# A nanobody against an Elizabethkingia DUF6438 protein

Let's begin with the surface the binder covers. It belongs to a DUF6438 domain-containing protein from Elizabethkingia, possibly a single domain of it, and consists of several loops bordered by charged helical residues. Every structure and outcome here is a prediction, with no measured affinity behind it.

Here is the target: MDKISISKNPCFGFCPTYTIDILKNGKIYLNAKDHVKNNLKGNYTSELTAEGKKTLASLNLTGLKEKYGERNISDLPSTDVEISFTGGTVQKTNDYGNHGTKELEKLYAFIDSLIENQKWEKVND

And here is the starting nanobody: QVQLVESGGGLVQAGGSLRLSCAASGSTFSRENMGWYRQAPGKQRELVAAIDDDGNTKYADSVKGRFTLSRDNAKNTVYLQMNSLKPEDTAVYYCNVQDRGGYWGQGTQVTVSS

Computed backbone of the complex, before any changes:
């Protein structure tokens, strides 16, 4: 796995809207657009801790479907997860309702913890 | 893990009022954005009202001016005050954590008779 990119999509209500990229070397890039906790807005960088790298490595994100969720429910939050594997293969998943699999829910909880707890460095522009 | 329990539904005459409660457990509730949804028989489940962690609210057009959403972070509870109820408000009402969707309780039935 070379990169994981997670995009939280806008909704009618107060869904957080951001994209976070986590690279194999542990670098994190955040573009925070709206409703992100701790009033984060704009572009930030950070580094995964050793504990964060271990947590991410413990997730089994292989074999995800392209789409999850009950599309007959309006205005749910949704998440796009893109995983770039060594060798160039890319896995893309849209999770409508953020409840696609238990492993995805663990991923989202991990990302929420990163947003709340990482030492963010603001990048101007 | 978030567990959500809806309550306060019932049978009410048109023009009446009800107050729904959603008690949350197992999370940092005060930091969560919450929503109320409803599903009438044979219809799509739809968002009715949302409240962020600062207490700002948004409402579906069909309920603006009649419904008021509030939160009590000390009790890990959101409240939906429903006034001037109409028969078309008849539905099962569900609360949900907006960022962590997909967990639904049994909901609470609201029935508005004409």
């Amino acid at each position: 796995m070379d990169k994981i990119s997670i995009s939280k999509n806008p909704c009618f209500g107060f869904c957080p809207t951001y994209t976070i990229d986590i690279l194999k070397n542990g670098k994190i890039y955040l573009n925070a657009k709206d409703h992100v906790k701790n009033n984060l807005k704009g572009n930030y960088t950070s580094e995964l801790t050793a504990e964060g790298k271990k947590t991410l490595a413990s997730l089994n994100l292989t074999g995800l479907k392209e789409k999850y969720g009950e599309r007959n429910i309006s205005d749910l939050p949704s998440t796009d997860v893109e995983i770039s594997f060594t060798g160039g293969t890319v896995q893309k998943t849209n999770d409508y309702g953020n409840h696609g699999t238990k492993e995805l829910e663990k991923l989202y909880a991990f990302i929420d913890s990163l947003i709340e707890n990482q030492k963010w460095e603001k990048v101007n522009d | 893990q978030v567990q959500l329990v809806e309550s306060g539904g019932g049978l009410v005459q048109a023009g009446g009022s009800l107050r729904l409660s959603c008690a949350a457990s197992g999370s940092t509730f005060s930091r969560e954005n919450m929503g109320w949804y409803r599903q009438a028989p044979g219809k799509q489940r739809e968002l009715v009202a949302a409240i962020d962690d600062d207490g700002n609210t948004k409402y579906a057009d069909s309920v603006k001016g009649r419904f008021t959403l509030s939160r009590d972070n000390a009790k890990n509870t959101v409240y939906l005050q429903m006034n001037s109820l109409k028969p078309e408000d008849t539905a099962v009402y569900y609360c949900n954590v907006q960022d962590r969707g997909g967990y639904w309780g049994q909901g609470t039935q609201v029935t508005v008779s004409s």

Numbering runs sequentially along each chain, without an antibody scheme. The nanobody's CDR1 and CDR2 meet the target's Phe14 loop, its framework lies along target residues 72 to 76, and CDR3 reaches the target's His99 loop. Each round mutates the best design so far, which we'll call the baseline.

## Around the target's Phe14 and His99

Our first round is D52V+Y103S. The binder's Asp52 rests against target Phe14, and its Tyr103 against target His99. The predicted consequence for complex formation is a loss. No reliable pose emerges, so we have no new contacts to inspect and cannot blame either mutation alone.

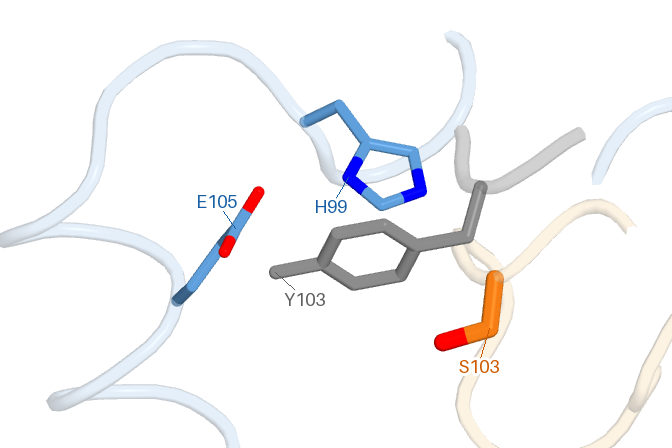
Y103S near target His99 and Glu105, with the old side chain gray, the new one orange and target residues blue. Only one of the repeated predictions is pictured each time, with dashes for its possible hydrogen bonds; the description keeps to bonds found in a majority of the models.

Next comes N56I+G102T. Asn56 lies against target Phe14, while Gly102 hydrogen-bonds through its backbone to target Gly97 and His99. With this pair, predicted binding holds steady. Ile56 keeps the Phe14 contact, and Thr102 adds contact with target Leu76 and another bond to Gly97. Framework bonds to the target's Asn72 and Ser74 show a net loss, perhaps offsetting that. We keep the baseline.

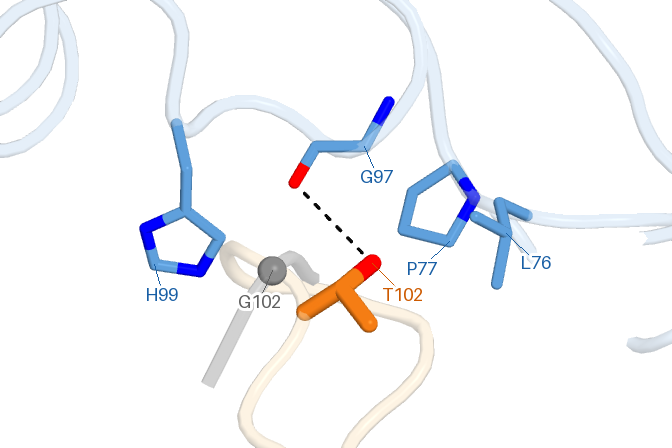
G102T with target Leu76, Pro77, Gly97 and His99.

D52I+Y103T returns to the binder residues touching target Phe14 and His99. Adding these mutations is expected to make binding much weaker. Again the model finds no dependable pose. Both pairs put a branched hydrocarbon at 52 and remove the ring at 103, and either could be the trouble.

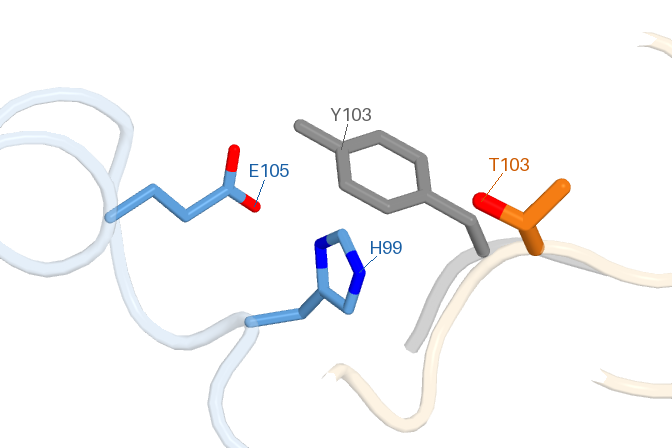
Y103T with target His99 and Glu105.

V97I enlarges a CDR3 residue that has no lasting target contact. Relative to the baseline, it is predicted to bind about the same. Ile97 makes no lasting contact either, and binder Arg31 loses a hydrogen bond to target Asn38 at no apparent cost. We leave the mutation aside.

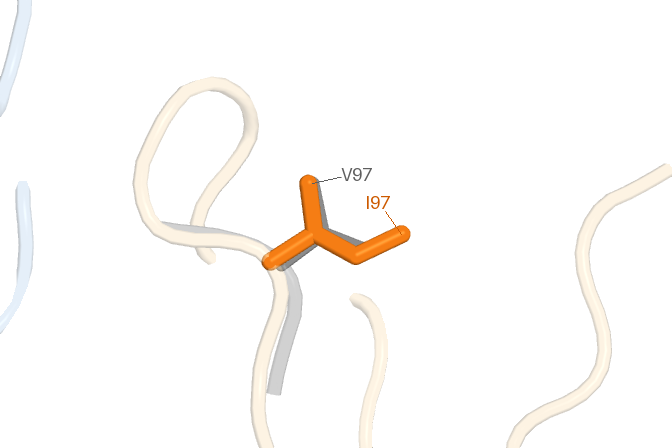
V97I, with no target residue close enough to draw.

Now take T57D+D99A. Thr57 grazes target Phe14. Asp99 forms a salt bridge with target Lys8, touches Pro16 and bonds through its backbone to Asn98, but also sits near the target's negative Asp112. This binder is predicted to engage as tightly as the baseline does. Asp57 still grazes Phe14, and Ala99 keeps the Pro16 and Asn98 contacts. Losing an attraction and a repulsion together may cancel out. We still have our starting design.

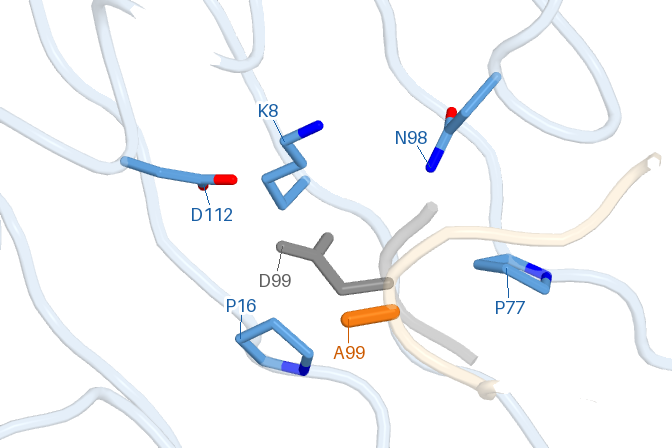
D99A with target Lys8, Pro16, Pro77, Asn98 and Asp112.

## The target's Lys37 edge and its neighbours

E32L replaces a CDR1 glutamate that only brushes target Lys37. The computed result is a large gain, and this becomes the baseline. Yet Leu32 has no lasting target contact. Elsewhere, the binder's Leu47 and Arg100 gain backbone bonds to target Ser74 and Asn98, respectively, while a few other contacts disappear. Leucine may settle CDR1 into a more suitable shape, but the contacts don't explain so large an effect.

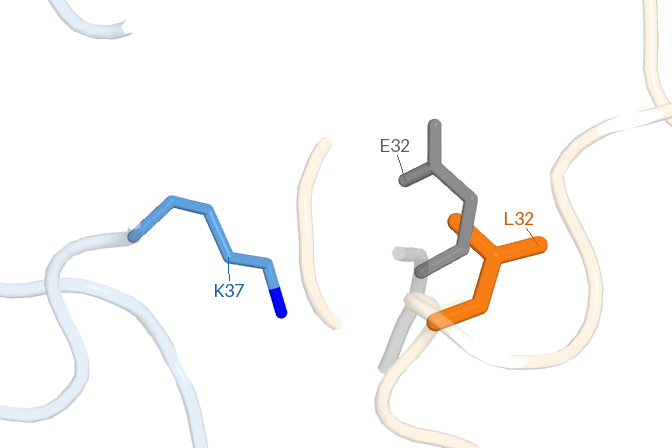
E32L with target Lys37.

On that baseline we test A50E+Q98Y. Ala50 sits against target Phe14. Gln98 touches target Gly13 and Cys15 and hydrogen-bonds to the Phe14 backbone. With this pair, modelled binding weakens sharply. Glu50 touches Gly13 and Phe14, while Tyr98 trades the glutamine's contacts for target Pro77. The salt bridge from binder Asp99 to target Lys37 also goes. A charge crowded against an aromatic ring and a lost backbone bond are both plausible causes.

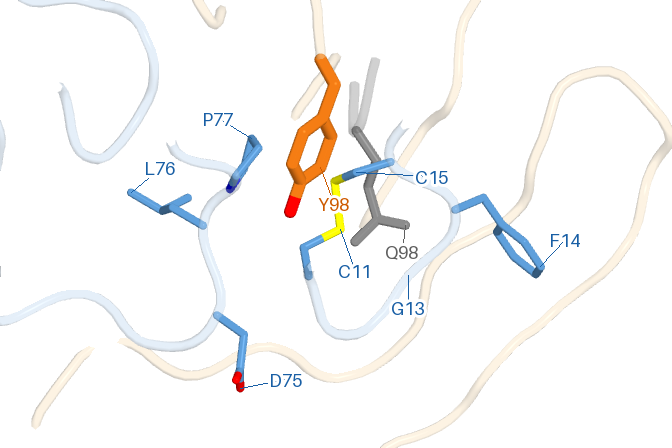
Q98Y with target Gly13, Phe14, Cys15, Pro77 and nearby residues.

R31K changes an arginine that bonds through its backbone to target Lys37 and forms a salt bridge with target Glu116. This swap is expected to leave binding no different. Lys31 keeps the backbone bond and loses the bridge, suggesting that the bridge contributes little. Arg31 stays.

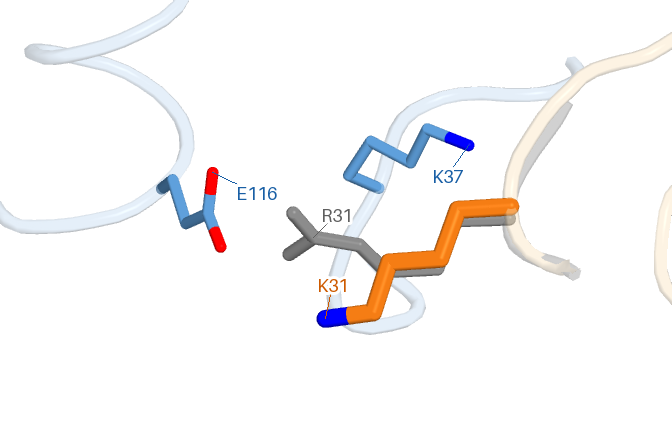
R31K with target Lys37 and Glu116.

## From the target's Asp112 helix to its Phe14 loop

R100Y replaces an arginine that lies against target Tyr108, forms a salt bridge with Asp112 and makes a backbone bond to Asn98. Relative to the baseline, it is predicted to bind worse. Tyr100 keeps the backbone bond and touches Asp112, but cannot pair with its charge. Binder Asn56, Lys58 and Tyr103 also lose contacts, so in this baseline the cost may extend beyond the salt bridge.

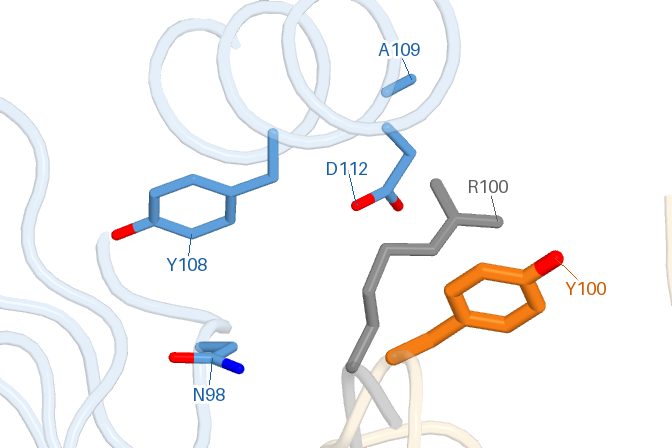
R100Y with target Asn98, Tyr108, Ala109 and Asp112.

Then we have D52F+Y59L, where Asp52 touches target Phe14 and Tyr59 skims target Phe12. The binder bearing both is predicted to engage far less tightly. Phe52 reaches Gly13 as well as Phe14, but binder Lys58 loses its hydrogen bond to the Gly13 backbone. Leu59 remains peripheral. The new ring may crowd the loop, though we cannot separate the two mutations.

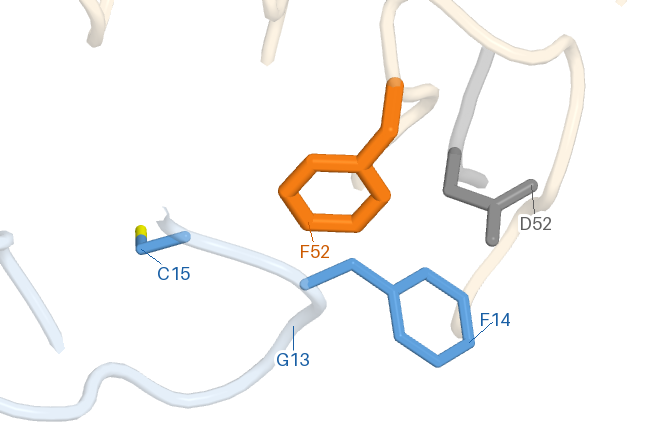
D52F with target Gly13, Phe14 and Cys15.

N33T alters an asparagine that both rests against target Phe14 and hydrogen-bonds to its backbone. The predicted consequence is a large loss. Thr33 keeps the touch but loses the bond, and binder Tyr103 loses its bond to target Glu105. This single mutation suggests that reach matters: threonine is polar too, but probably too short to stand in for the amide.

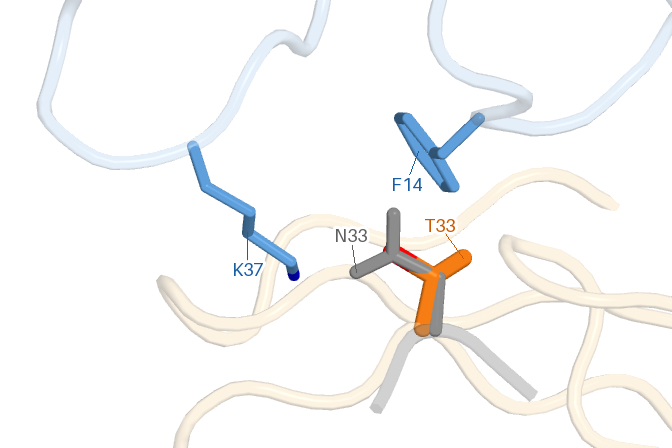
N33T with target Phe14 and Lys37.

Next is N56D+V97I. Asn56 contacts target Phe14, and Val97, in this baseline, just reaches target Pro77. With these mutations, predicted binding improves, and we carry both forward. Asp56 now only grazes Phe14, and Ile97 stays marginal, so the contacts offer no clear explanation. V97I was neutral earlier, which hints at Asp56, but that was in a different baseline.

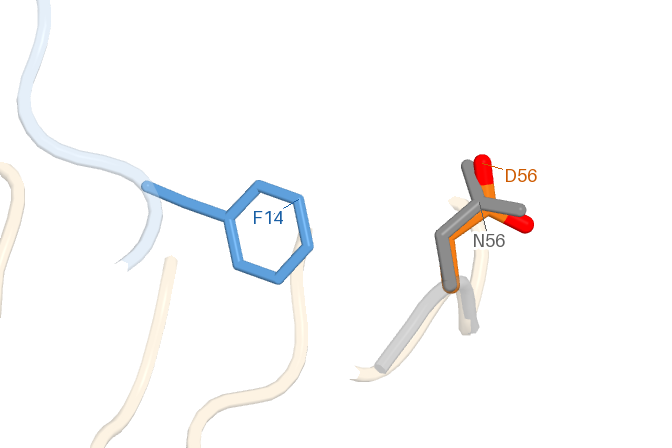
N56D with target Phe14.

## CDR2 and CDR3 across the site

D53S+R100Y changes two salt-bridging residues: Asp53 pairs with target Lys37, and Arg100 with target Asp112. Adding both is expected to make binding much weaker. Ser53 makes no lasting contact, Tyr100 touches Asp112 without a charge, and binder Tyr103 lets go of target His99 and Glu105. Giving up both bridges at once may be too costly.

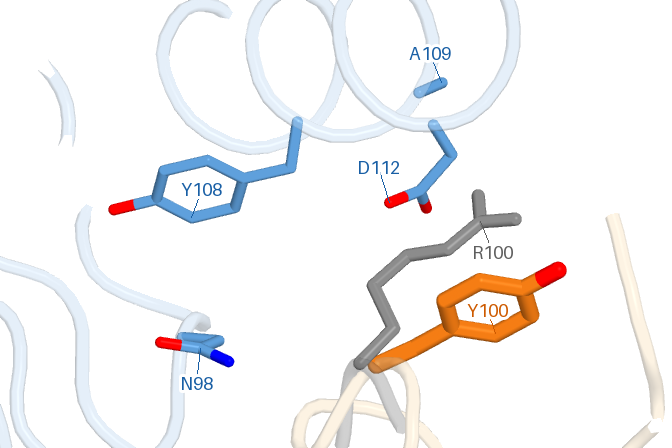
R100Y beside target Asn98, Tyr108, Ala109 and Asp112.

Y59M+I97V changes residues that lightly touch target Phe12 and Pro77, respectively. Relative to the baseline, the pair is predicted to bind worse. Both new side chains remain just as peripheral, leaving the result unexplained by contacts. It fits a role for Tyr59 or Ile97 in supporting the binder's own loops.

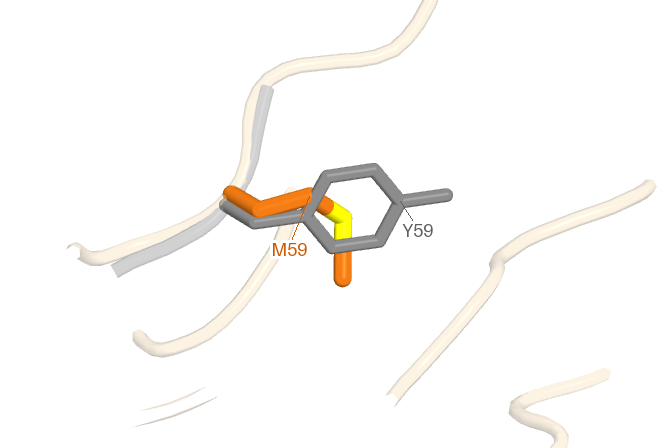
Y59M, with no target residue close enough to draw.

In D52S+R100F, we replace the aspartate against target Phe14 and the arginine bonded to target Asn98 and Asp112. This binder is expected to engage less tightly than the baseline. Ser52 still touches Phe14, and binder Gly101 gains a backbone bond to target His99. Phe100, however, loses both of the arginine's bonds and only skims nearby loops, which may account for part of the loss.

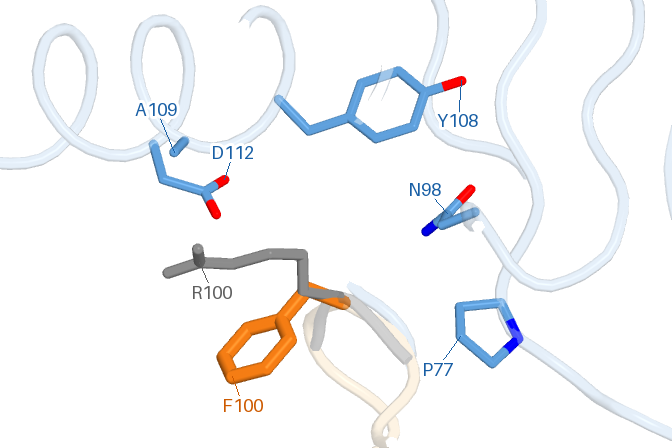
R100F with target Pro77, Asn98, Tyr108, Ala109 and Asp112.

D56G+G102N removes a side chain that grazes target Phe14 and adds one where glycine's backbone bonds to target His99. The computed consequence is a large loss. Gly56 remains marginal. Asn102 touches target Asn98 and His99 and bonds to the Asn98 backbone, but the original bond disappears, along with binder Tyr103's contacts to His99 and Glu105. Asparagine may displace CDR3, or glycine may loosen CDR2.

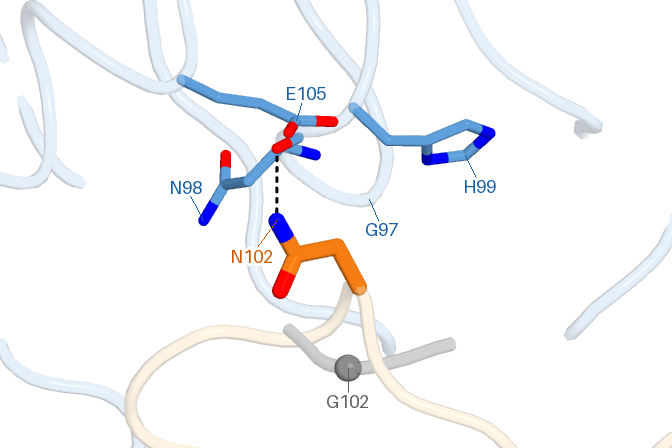
G102N with target Gly97, Asn98, His99 and Glu105.

Now consider M34I+R100Y. Met34 has no lasting target contact, while Arg100 bonds to target Asn98 and Asp112. With this pair, predicted binding improves, and we keep both. Ile34 stays out of contact. Tyr100 retains only the backbone bond to Asn98, and binder Gly101 gains one to target His99. R100Y lost when tried alone on an earlier baseline, so its effect may depend on context. Ile34 might adjust the binder's internal packing, but it is never tested alone.

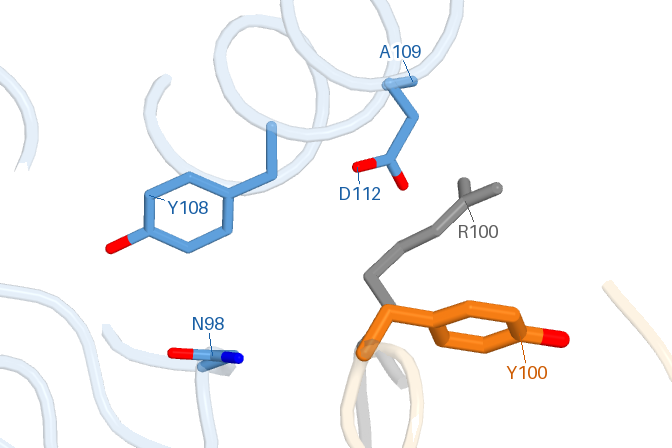
R100Y with target Asn98, Tyr108, Ala109 and Asp112 drawn nearby.

## What the target asks of a binder

That gives us the best design, E32L+M34I+N56D+V97I+R100Y, with a confidently modelled interface and far better predicted binding than the start.

Its sequence is: QVQLVESGGGLVQAGGSLRLSCAASGSTFSRLNIGWYRQAPGKQRELVAAIDDDGDTKYADSVKGRFTLSRDNAKNTVYLQMNSLKPEDTAVYYCNIQDYGGYWGQGTQVTVSS

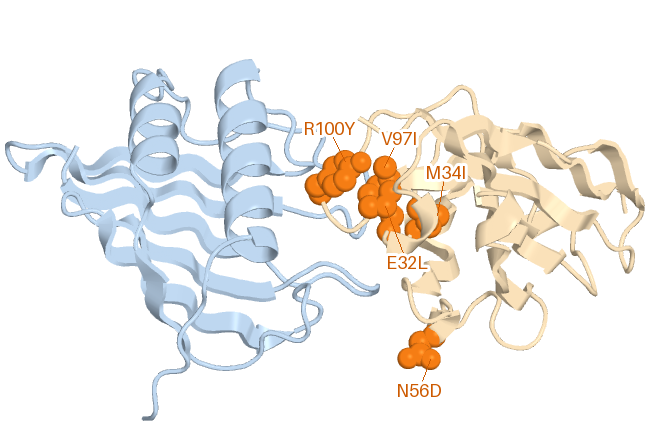
The final complex, with the target pale blue, the binder pale orange and side chains differing from the start as orange spheres.

The predictions favor surrounding target Phe14 with compact side chains while hydrogen-bonding to its loop's backbone. The binder's Asn33, Gln98 and Lys58 supply those bonds, with Ala50 and Asp52 against Phe14. Asn33 has the clearest evidence. Every replacement of Asp52 fares worse, though always alongside another mutation.

The binder's framework residues Tyr37, Arg45, Leu47 and Trp104 cover the target's 72 to 76 loop, largely through nonpolar contact and backbone bonds. They are never mutated, so their importance is inferred from the structure.

At the edges, the favored design offers acidic Asp53 and Asp99 to target Lys37, backbone bonds from binder residues 100 to 102 to target Asn98 and His99, and Tyr103 to His99 and Glu105. The salt bridge to target Glu116 appears dispensable, and the one to Asp112 can go in the right context.

The predictions also favor Leu32 and, in their tested combinations, Ile34, Asp56 and Ile97, all of which touch the target little or not at all. They argue against shortening Asn33, and against combinations that crowd the Phe14 loop or pull Tyr103 off the target, even when the new side chain adds contacts of its own.